User: The target is a four helix bundle protein from Bacteria, and the binder is a nanobody.
Target sequence: MSTFNDYRNLEVWQRAMGIAKEIYCLTKSFPPSELYGLTSQMRRATVSIPANIAEGWGRRYTAEFIRFLRQANGSRTELETHLLLSAKIGLSKQERIQPLLTELHILGKRLLRLERTLKQKKNS
Starting nanobody sequence: EVQLVESGGGQVETGGSLRLSCQASGSISSITSIAWFRQRPGKEREFVATISLSVPMITYGSSVKGRFTISRDNAKSTVYLQMNSLKPEDTAVYYCYAALPKGESWGQGTQVTVSS

Predicted structure:
């Protein structure tokens, strides 16, 4: 059993951190003209995902944790949109972003599953 | 430049296994990730699996998760795709793909045929 309250053992947090690292690697290749465009927006969105998971985990009440997980999922779909847009406008290749899109999809399913588990506990 | 050579393709019966290899040569220190894509007859190229060389991340396409495993040799020049529980729908040409900072490289492809 993991330590009693370490959010870093959450699968959703670990996946979000991996995605964030890959987004930083991807956006290093973007031209300087995007520094305050998609580079900035994608990095902000990807950092927000694990940050919201961690903050929600640290809250006292389960309802707060669920609310922050939903905020994390909002940032996930925002990042997905930025990835798709980056390919449409030629900043990224589809083959380069496809693994990230797949991982974002997996993360979304895991966030929903965690929310369902938390709702069951709340009813006790 | 980076060259990729696939091997390990062939014919196998349903339920069987194959191991594909992708050997990279040339300027391999520039590779950020290695992936497998496949093209089934009459279909568009489909993502199969990837292993990042820059972060500890492995990702699988939904159609192969749980059946296929991507791994790499400690010598850092070869990536493997272990394909288990093969089905006729896995019949395709399998391509190795390398992501580079400014570009990409593709292998020539290896045929995998899964018979009923």
């Amino acid at each position: 059993m993991s330590t009693f309250n370490d959010y870093r053992n959450l699968e959703v947090w670990q996946r979000a951190m991996g995605i964030a690292k890959e987004i930083y690697c991807l956006t290093k290749s973007f031209p300087p003209s995007e520094l305050y465009g998609l580079t900035s927006q994608m990095r902000r969105a990807t950092v927000s995902i694990p940050a919201n998971i961690a903050e929600g985990w640290g809250r006292r009440y389960t309802a707060e944790f669920i609310r922050f997980l939903r905020q994390a999922n909002g940032s996930r779909t925002e990042l997905e949109t930025h990835l798709l847009l980056s390919a449409k406008i030629g900043l990224s290749k589809q083959e380069r972003i496809q693994p990230l899109l797949t991982e974002l999809h997996i993360l979304g399913k895991r966030l929903l599953r965690l929310e369902r588990t938390l709702k069951q506990k709340k009813n006790s | 430049e980076v060259q990729l050579v696939e091997s390990g393709g062939g014919q196998v019966e349903t339920g069987g296994s194959l191991r594909l290899s992708c050997q990279a040569s040339g300027s391999i220190s520039s590779i950020t990730s290695i992936a497998w894509f496949r093209q089934r007859p009459g279909k568009e190229r489909e993502f199969v699996a990837t292993i990042s060389l820059s972060v500890p991340m492995i990702t699988y396409g939904s159609s192969v998760k749980g059946r296929f495993t991507i791994s790499r040799d400690n010598a850092k020049s070869t990536v493997y795709l272990q394909m288990n529980s093969l089905k006729p729908e896995d019949t395709a040409v399998y391509y190795c793909y390398a992501a580079l900072p400014k570009g990409e490289s593709w292998g020539q492809g290896t045929q995998v045929t899964v018979s009923s």
Everything said here about binding, good or bad, comes out of a computer model; none of it has been measured at the bench. The first edit is T32Q. What does it do?

Expert: Residues are counted sequentially along each chain. Position 32 lies in the binder's first binding loop, CDR1. For the starting design the model settles on no trustworthy arrangement, so what Thr32 touches can't be said.

The design with T32Q is predicted to bind better, and Gln32 is carried forward. In the new model Gln32 rests against the target's Cys25 and hydrogen-bonds to the target's Arg96. A likely reason is that glutamine's longer, polar side chain can reach a partner that the shorter threonine can't.

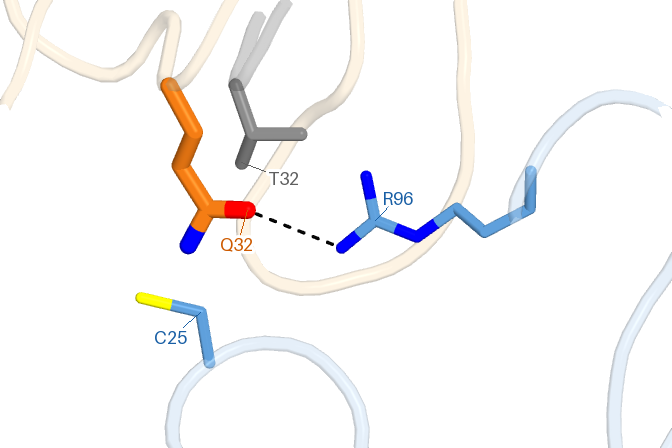
T32Q in close-up, with the old side chain gray, the new one orange, and the target's Cys25 and Arg96 blue. The close-ups each come from a single predicted structure, whose polar contacts are dashed; the discussion ignores those that don't recur across predictions.

User: Now take two edits together on that incumbent: Q32T and M57W. What do they touch, and what follows?

Expert: Q32T undoes the previous edit, giving up a side chain that meets the target's Cys25 and Arg96. Met57, in the second loop (CDR2), lies against the target's Gly18 and Glu103.

The pair is predicted to bind far more weakly, so the incumbent keeps both Gln32 and Met57. The model no longer gives a dependable placement, so there are no new contacts to read. Going back to Thr32 should cost something by itself, since that merely restores the starting residue. Tryptophan's bulk may add to the harm, but this design can't show how much.

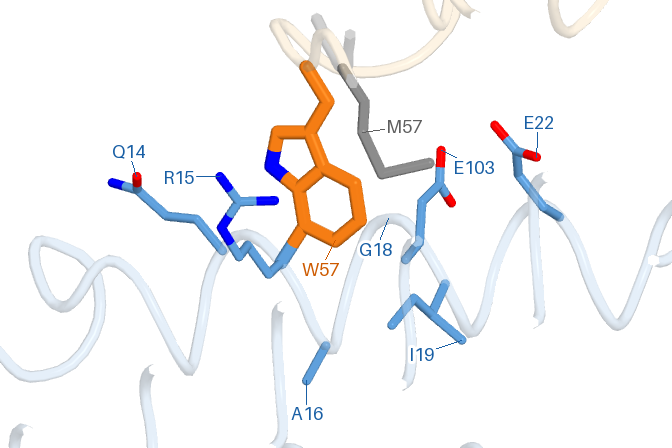
M57W in close-up, with the target's Gly18, Glu22 and Glu103 among the residues drawn.

User: Next come T50D, in CDR2, and P101R, in the third loop, CDR3. What are those two residues doing beforehand?

Expert: The binder's Thr50 sits against the target's Pro99. Pro101 has only marginal contact with the target's Ser29.

Together the edits are expected to hurt badly, and neither is kept. No reliable pose remains to show where Asp50 or Arg101 would go. One plausible factor is that aspartate puts a charge where a small side chain had met a nonpolar proline, but the arginine changes at the same time, so the blame can't be divided.

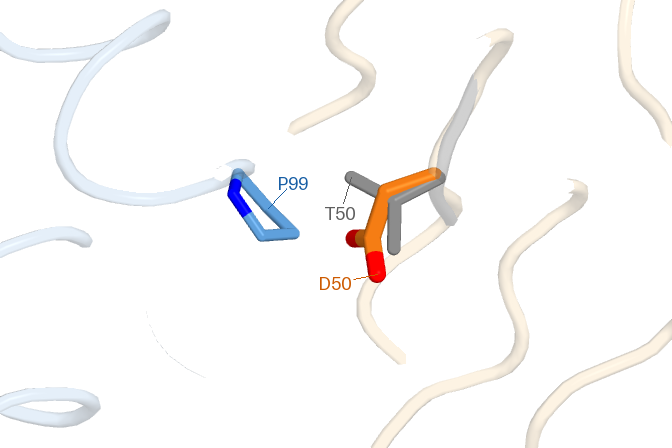
T50D laid onto the earlier design's pose, beside the target's Pro99.

User: What about T59V in CDR2 with E104D in CDR3?

Expert: Thr59 touches the target's Thr102 and Glu103, and also hydrogen-bonds to Glu103. Glu104 forms a salt bridge with the target's Lys93.

This design is predicted to bind more tightly, and both edits join the incumbent. Val59 keeps its contact with Thr102 and Glu103 but loses the hydrogen bond. Asp104 keeps the salt bridge and now also lies closely against Lys93. Around them, the binder's Val55 and Met57 both reach the target's Glu22, while Gln32 gives up its contact with Cys25. The closer fit at Lys93 may contribute, though the two edits arrive together and neither can claim the gain.

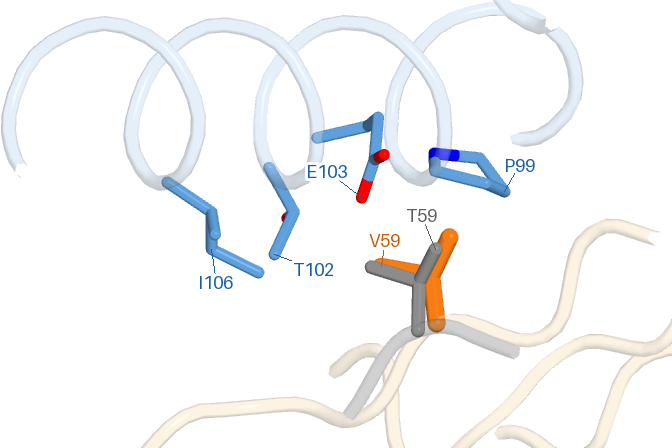
T59V in close-up, with the target's Pro99, Thr102, Glu103 and Ile106.

User: The next edit is G103M, also in CDR3. Does Gly103 touch the target at all?

Expert: Not steadily. It sits next to Asp104, which does hold the target, but makes no lasting contact of its own.

The edit is predicted to be harmful, by a plain margin rather than a drastic one, and Gly103 stays. Met103 finds no steady partner on the target either. Elsewhere, Pro101 gains a hydrogen bond from its backbone to the target's Ser29, while Val55 loses its contact with Glu22. These small shifts don't clearly explain the result. Perhaps a large, greasy side chain with nothing to rest on is simply a burden here.

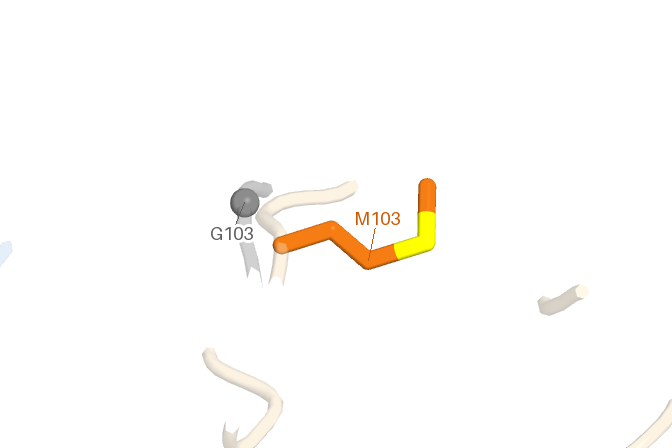
G103M in close-up, with no target residue near enough to be drawn.

User: Then S54V in CDR2, paired with P101D in CDR3. What is at stake?

Expert: Ser54 makes two links: its backbone hydrogen-bonds to the target's Lys21, and it has another hydrogen bond to the target's Glu22. Pro101 still only grazes Ser29.

The pair is expected to help, and the incumbent now carries Val54 and Asp101. Val54 retains the backbone hydrogen bond to Lys21, which doesn't depend on the side chain, but the bond to Glu22 is gone. Asp101 remains at the margin near Ser29. On contacts alone the design seems to lose a little, so they don't account for the improvement, and the two edits can't be separated.

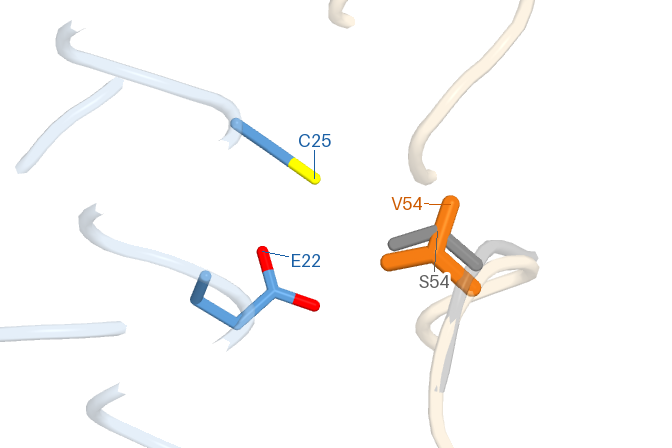
S54V in close-up, with the target's Glu22 and Cys25.

User: On that incumbent, consider S52R in CDR2 and Y97D in CDR3.

Expert: Ser52 hydrogen-bonds to the target's Glu22. Tyr97 lies against the target's Glu95 and Arg96.

The double edit is predicted to bind much worse, and Ser52 and Tyr97 both remain. The model offers no convincing pose. Arginine might look attractive beside Glu22, since their charges are opposite, but any such benefit doesn't rescue the design. Y97D removes a broad aromatic ring and places a negative charge near Glu95, which may well matter. Still, this design alone can't say which edit does the damage.

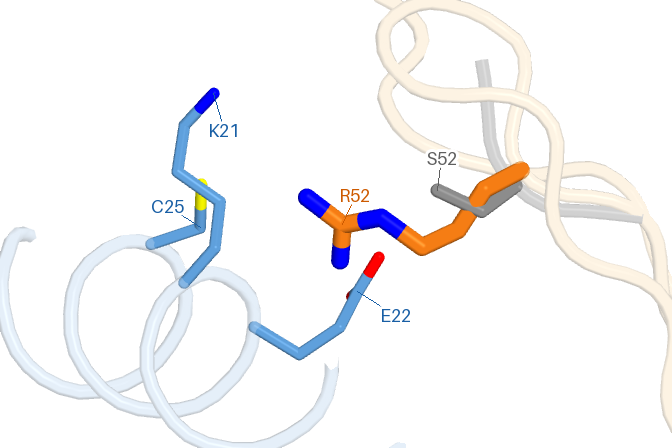
S52R laid onto the earlier design's pose, near the target's Lys21, Glu22 and Cys25.

User: What if T50A and Y97L are made together?

Expert: Thr50 is the residue resting on the target's Pro99, and Tyr97 the one covering Glu95 and Arg96.

This design is predicted to bind far more weakly, and the incumbent is unchanged. Again no dependable interface is modelled. Both replacements are nonpolar: alanine is smaller than threonine, and leucine has neither tyrosine's ring nor its hydroxyl. Either loss could be costly, and the pair doesn't tell them apart.

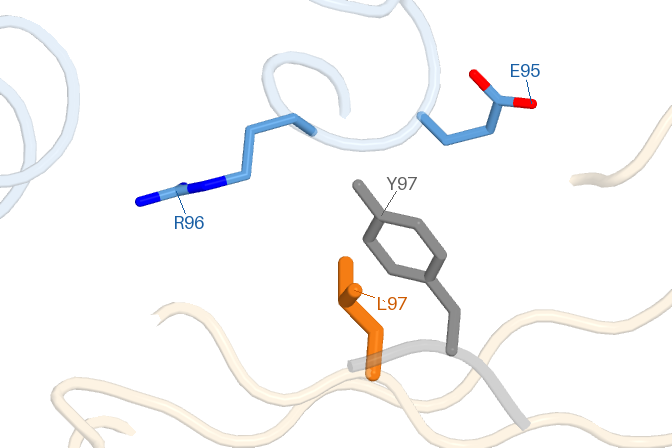
Y97L in close-up, with the target's Glu95 and Arg96.

User: Here is position 50 by itself: T50V. The two side chains are nearly the same size, so what changes?

Expert: Mainly polarity. Thr50 touches Pro99 and carries a hydroxyl; valine has a methyl group in its place.

Even so, the edit is predicted to be severely harmful, and Thr50 stays. Val50 still rests against Pro99, so the listed contact survives and can't explain the drop. By elimination, the hydroxyl probably matters, perhaps within the binder itself, since no bond from it to the target is seen. That is an inference, not something the model shows.

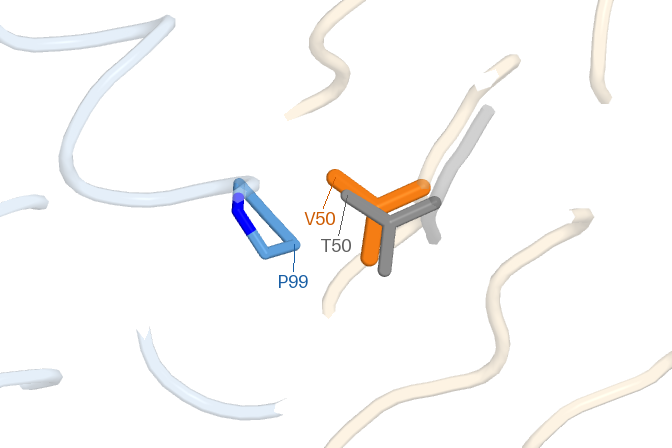
T50V in close-up, beside the target's Pro99.

User: Position 54 again, now with V54W. What does the valine do before the edit?

Expert: Val54 holds the target's Lys21 through a backbone hydrogen bond, and its side chain has no listed contact.

With tryptophan the design is predicted to bind much more weakly, and Val54 is retained. Trp54 does lie against Lys21, and Gln32 regains Cys25. In exchange, the backbone bond is no longer listed, Val55 loses Glu22, and Asp104 loses its close packing with Lys93. The likely reason is size: so large a side chain seems to disturb its neighbors more than its own contact repays.

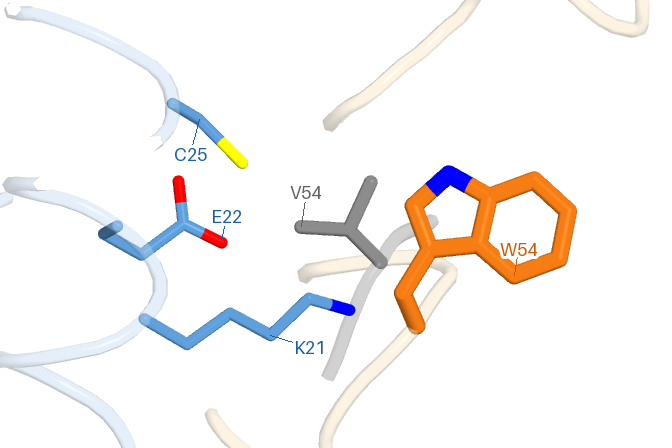
V54W in close-up, with the target's Lys21, Glu22 and Cys25.

User: And V54Y, a smaller aromatic that also has a hydroxyl?

Expert: The starting point is the same: Val54, with its backbone hydrogen bond to Lys21.

This edit, too, is expected to hurt greatly, so valine remains at 54. Tyr54 touches both Lys21 and Cys25, and Gln32 also meets Cys25, but the backbone bond to Lys21 drops off the list. More side-chain contact therefore doesn't mean a better prediction. As with tryptophan, bulk is the probable problem.

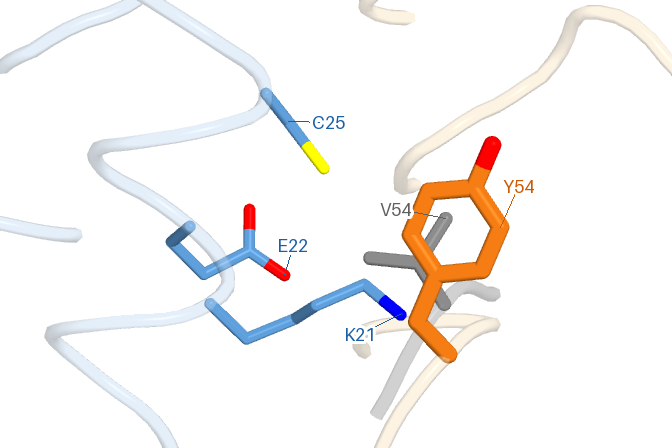
V54Y in close-up, with the target's Lys21, Glu22 and Cys25.

User: Next is Y97M alone. Could a long, flexible side chain stand in for the ring?

Expert: Tyr97 covers Glu95 and Arg96 on the target, so methionine would have to fill that same space.

The model says it can't: the edit is predicted to be very harmful, and Tyr97 stays. No trustworthy placement is left to inspect. Methionine is nonpolar and reasonably large but not aromatic, which suggests that the ring, the hydroxyl or both are needed. Because this edit stands alone, it shows that losing Tyr97 can be enough to spoil the design.

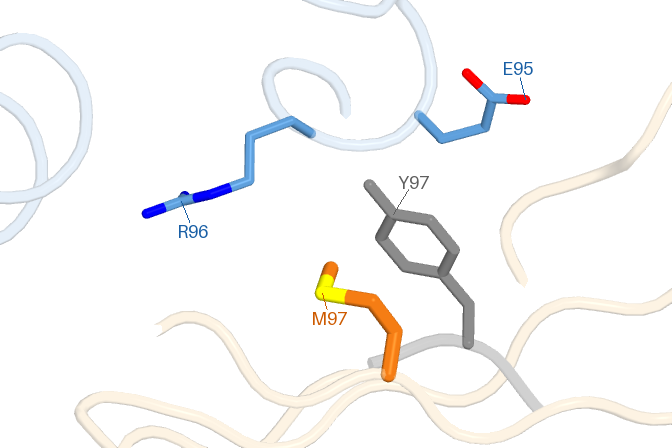
Y97M in close-up, with the target's Glu95 and Arg96.

User: What does V59F do, at the far end of CDR2?

Expert: Val59 touches the target's Thr102 and Glu103, so the edit puts a much larger, aromatic side chain at a spot already in contact.

It is predicted to bind far worse, and Val59 is kept. The model gives no firm pose for Phe59. The plain reading is that the space here suits a compact side chain and phenylalanine is too big for it.

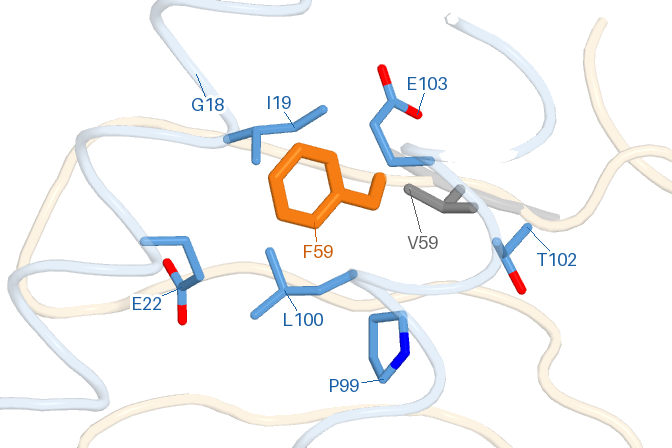
V59F in close-up, with Thr102, Glu103 and neighboring target residues.

User: Now V54Y returns, this time with D104E.

Expert: Val54 has its backbone bond to Lys21. Asp104 lies along the target's Lys93 and forms a salt bridge with it; glutamate would keep the charge on a longer arm.

The combination is predicted to be strongly harmful, and the incumbent keeps Val54 and Asp104. No reliable interface is modelled. V54Y is already expected to do heavy damage alone, so D104E clearly doesn't rescue it. Whether glutamate adds any harm of its own stays open.

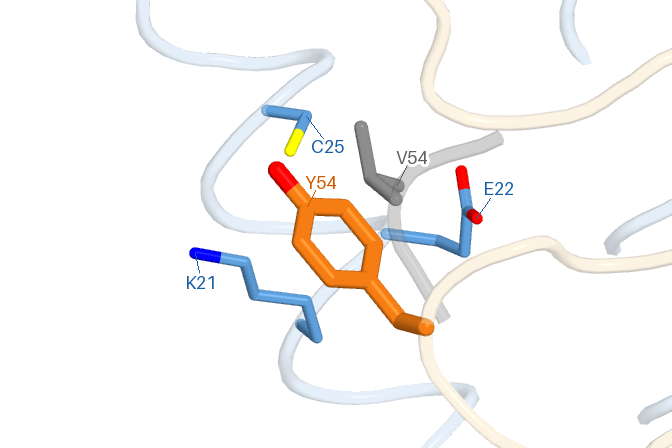
V54Y, here made alongside D104E, with the target's Lys21, Glu22 and Cys25.

User: What about S52T together with D104F?

Expert: Ser52 hydrogen-bonds to Glu22, and Asp104 pairs with Lys93. Threonine would keep a hydroxyl at 52, while phenylalanine would remove the charge at 104.

The design is predicted to bind far more weakly, and both original residues stay. There is no dependable pose to compare. Losing the negative charge opposite Lys93 is the more obvious suspect, but threonine's extra bulk can't be cleared.

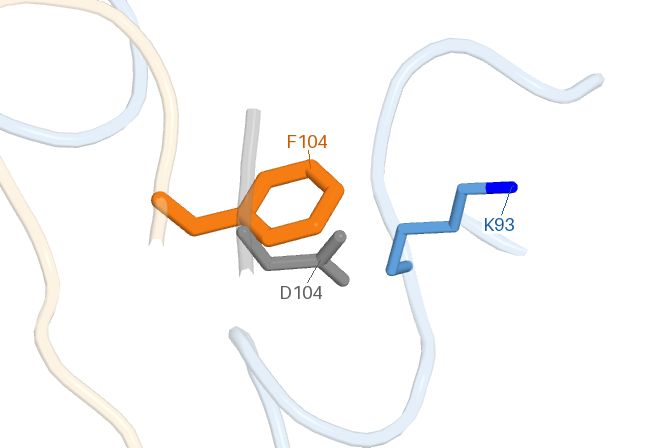
D104F in close-up, beside the target's Lys93.

User: Then S52D by itself?

Expert: Ser52 is small, uncharged and hydrogen-bonded to the target's Glu22.

Aspartate there is expected to hurt severely, and Ser52 remains. The model finds no convincing arrangement. The probable reason is charge: Asp52 would bring a negative group up to the negative Glu22, replacing a hydrogen bond with repulsion.

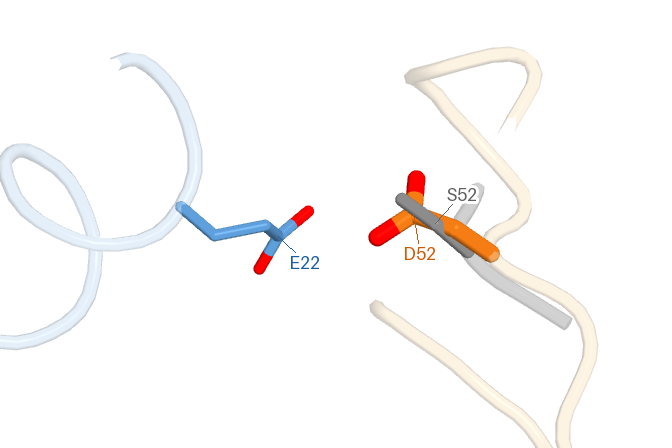
S52D in close-up, beside the target's Glu22.

User: And D104S by itself?

Expert: Asp104 has its salt bridge and close contact with Lys93. Serine is small and polar but has no charge.

The edit is predicted to bind much worse, so Asp104 stays. No trustworthy pose is produced. Serine can't form a salt bridge, and the lost charge pairing with Lys93 is the likeliest cause.

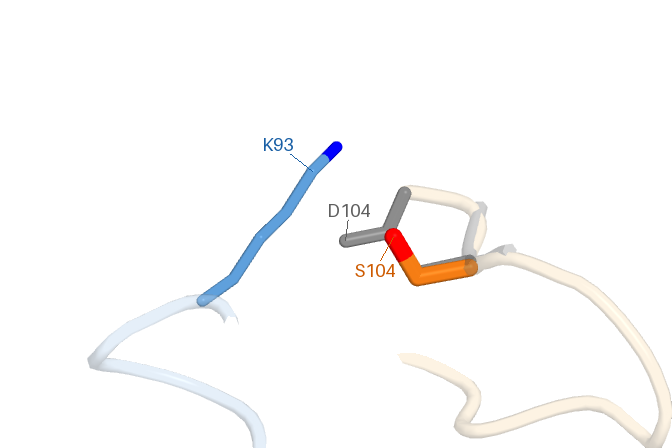
D104S laid onto the earlier design's pose, beside the target's Lys93.

User: M57K puts a positive charge close to two target glutamates. How does that turn out?

Expert: Met57 touches both of those glutamates, Glu22 and Glu103, with an uncharged side chain.

The edit is nevertheless predicted to be severely harmful, and Met57 is kept. Lys57 does form a salt bridge with Glu103, but it also comes near the target's Arg15, which is positive too, and its contact with Glu22 is no longer listed. Repulsion from Arg15 and the loss of a greasy side chain may together outweigh the new bridge.

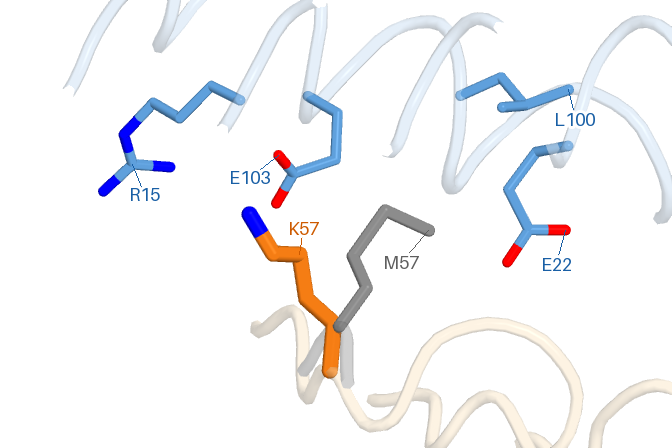
M57K in close-up, with the target's Arg15, Glu22, Leu100 and Glu103.

User: Now V55A, which trims a side chain in the middle of CDR2.

Expert: Val55 touches the target's Lys21 and Glu22, so a smaller residue might be thought to give up contact.

The edit is predicted to bind more tightly, and Ala55 enters the incumbent. Ala55 sits against Gly18 and Lys21. Nearby, Val54 now reaches Cys25, and Met57 reaches Leu100. The likely reason is size: a smaller side chain may let the loop settle closer, so that its neighbors touch more of the target.

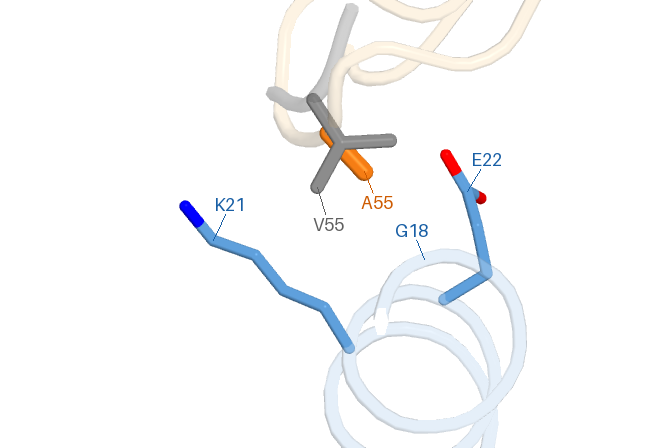
V55A in close-up, with the target's Gly18, Lys21 and Glu22.

User: Which design is the overall best, then?

Expert: It is that last incumbent, which differs from the start by T32Q, S54V, V55A, T59V, P101D and E104D. It is predicted to bind far better than the starting design, and the model is now confident of its interface.
Final nanobody sequence: EVQLVESGGGQVETGGSLRLSCQASGSISSIQSIAWFRQRPGKEREFVATISLVAPMIVYGSSVKGRFTISRDNAKSTVYLQMNSLKPEDTAVYYCYAALDKGDSWGQGTQVTVSS

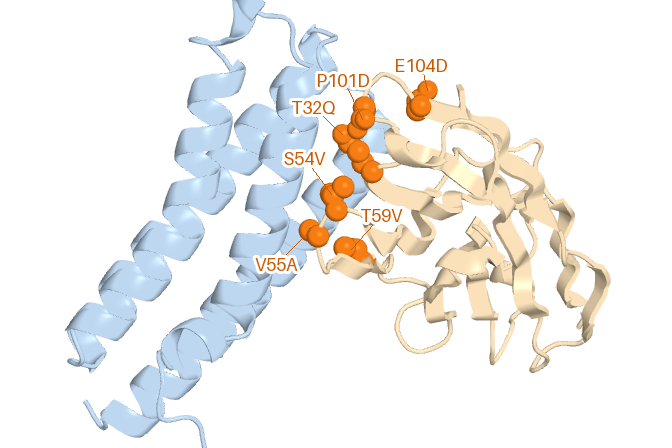
The whole final complex, with the target pale blue, the binder pale orange, and the side chains that differ from the start shown as orange spheres.

User: What does this target want from a binder?

Expert: The predictions favor a compact, well-fitted CDR2 against the target's helices, flanked by a few specific polar and aromatic contacts.

In CDR2, they favor Thr at 50, against Pro99: valine fails alone, and alanine and aspartate fail in pairs. Ser52 should stay small and uncharged beside Glu22; aspartate fails alone, arginine and threonine only in company. Position 54 takes valine but neither tyrosine nor tryptophan, though valine's own gain is shared with P101D. Alanine suits 55. Met57 wants to remain uncharged, since lysine fails despite a salt bridge. Val59 suits a tight spot that rejects phenylalanine, though its gain is shared with E104D.

In CDR1, Gln32 offers a polar reach to Arg96. In CDR3, Tyr97 covers Glu95 and Arg96, and methionine can't replace it. Asp104 answers Lys93 with a negative charge; serine fails there, while glutamate is never tested fairly against aspartate. Gly103 is better left small.

The framework residues Phe37, Phe47 and Trp106 also touch the target, around Glu95 and from Gln98 to Thr102, but no edit tests them. Lys65 sits near the target's Arg110, a like-charge pairing that is also unexplored.

What the predictions advise against is bulk in CDR2, negative charge beside Glu22, and loss of the charge facing Lys93. They also warn against counting contacts: several edits gain a new one and are still expected to bind far more weakly.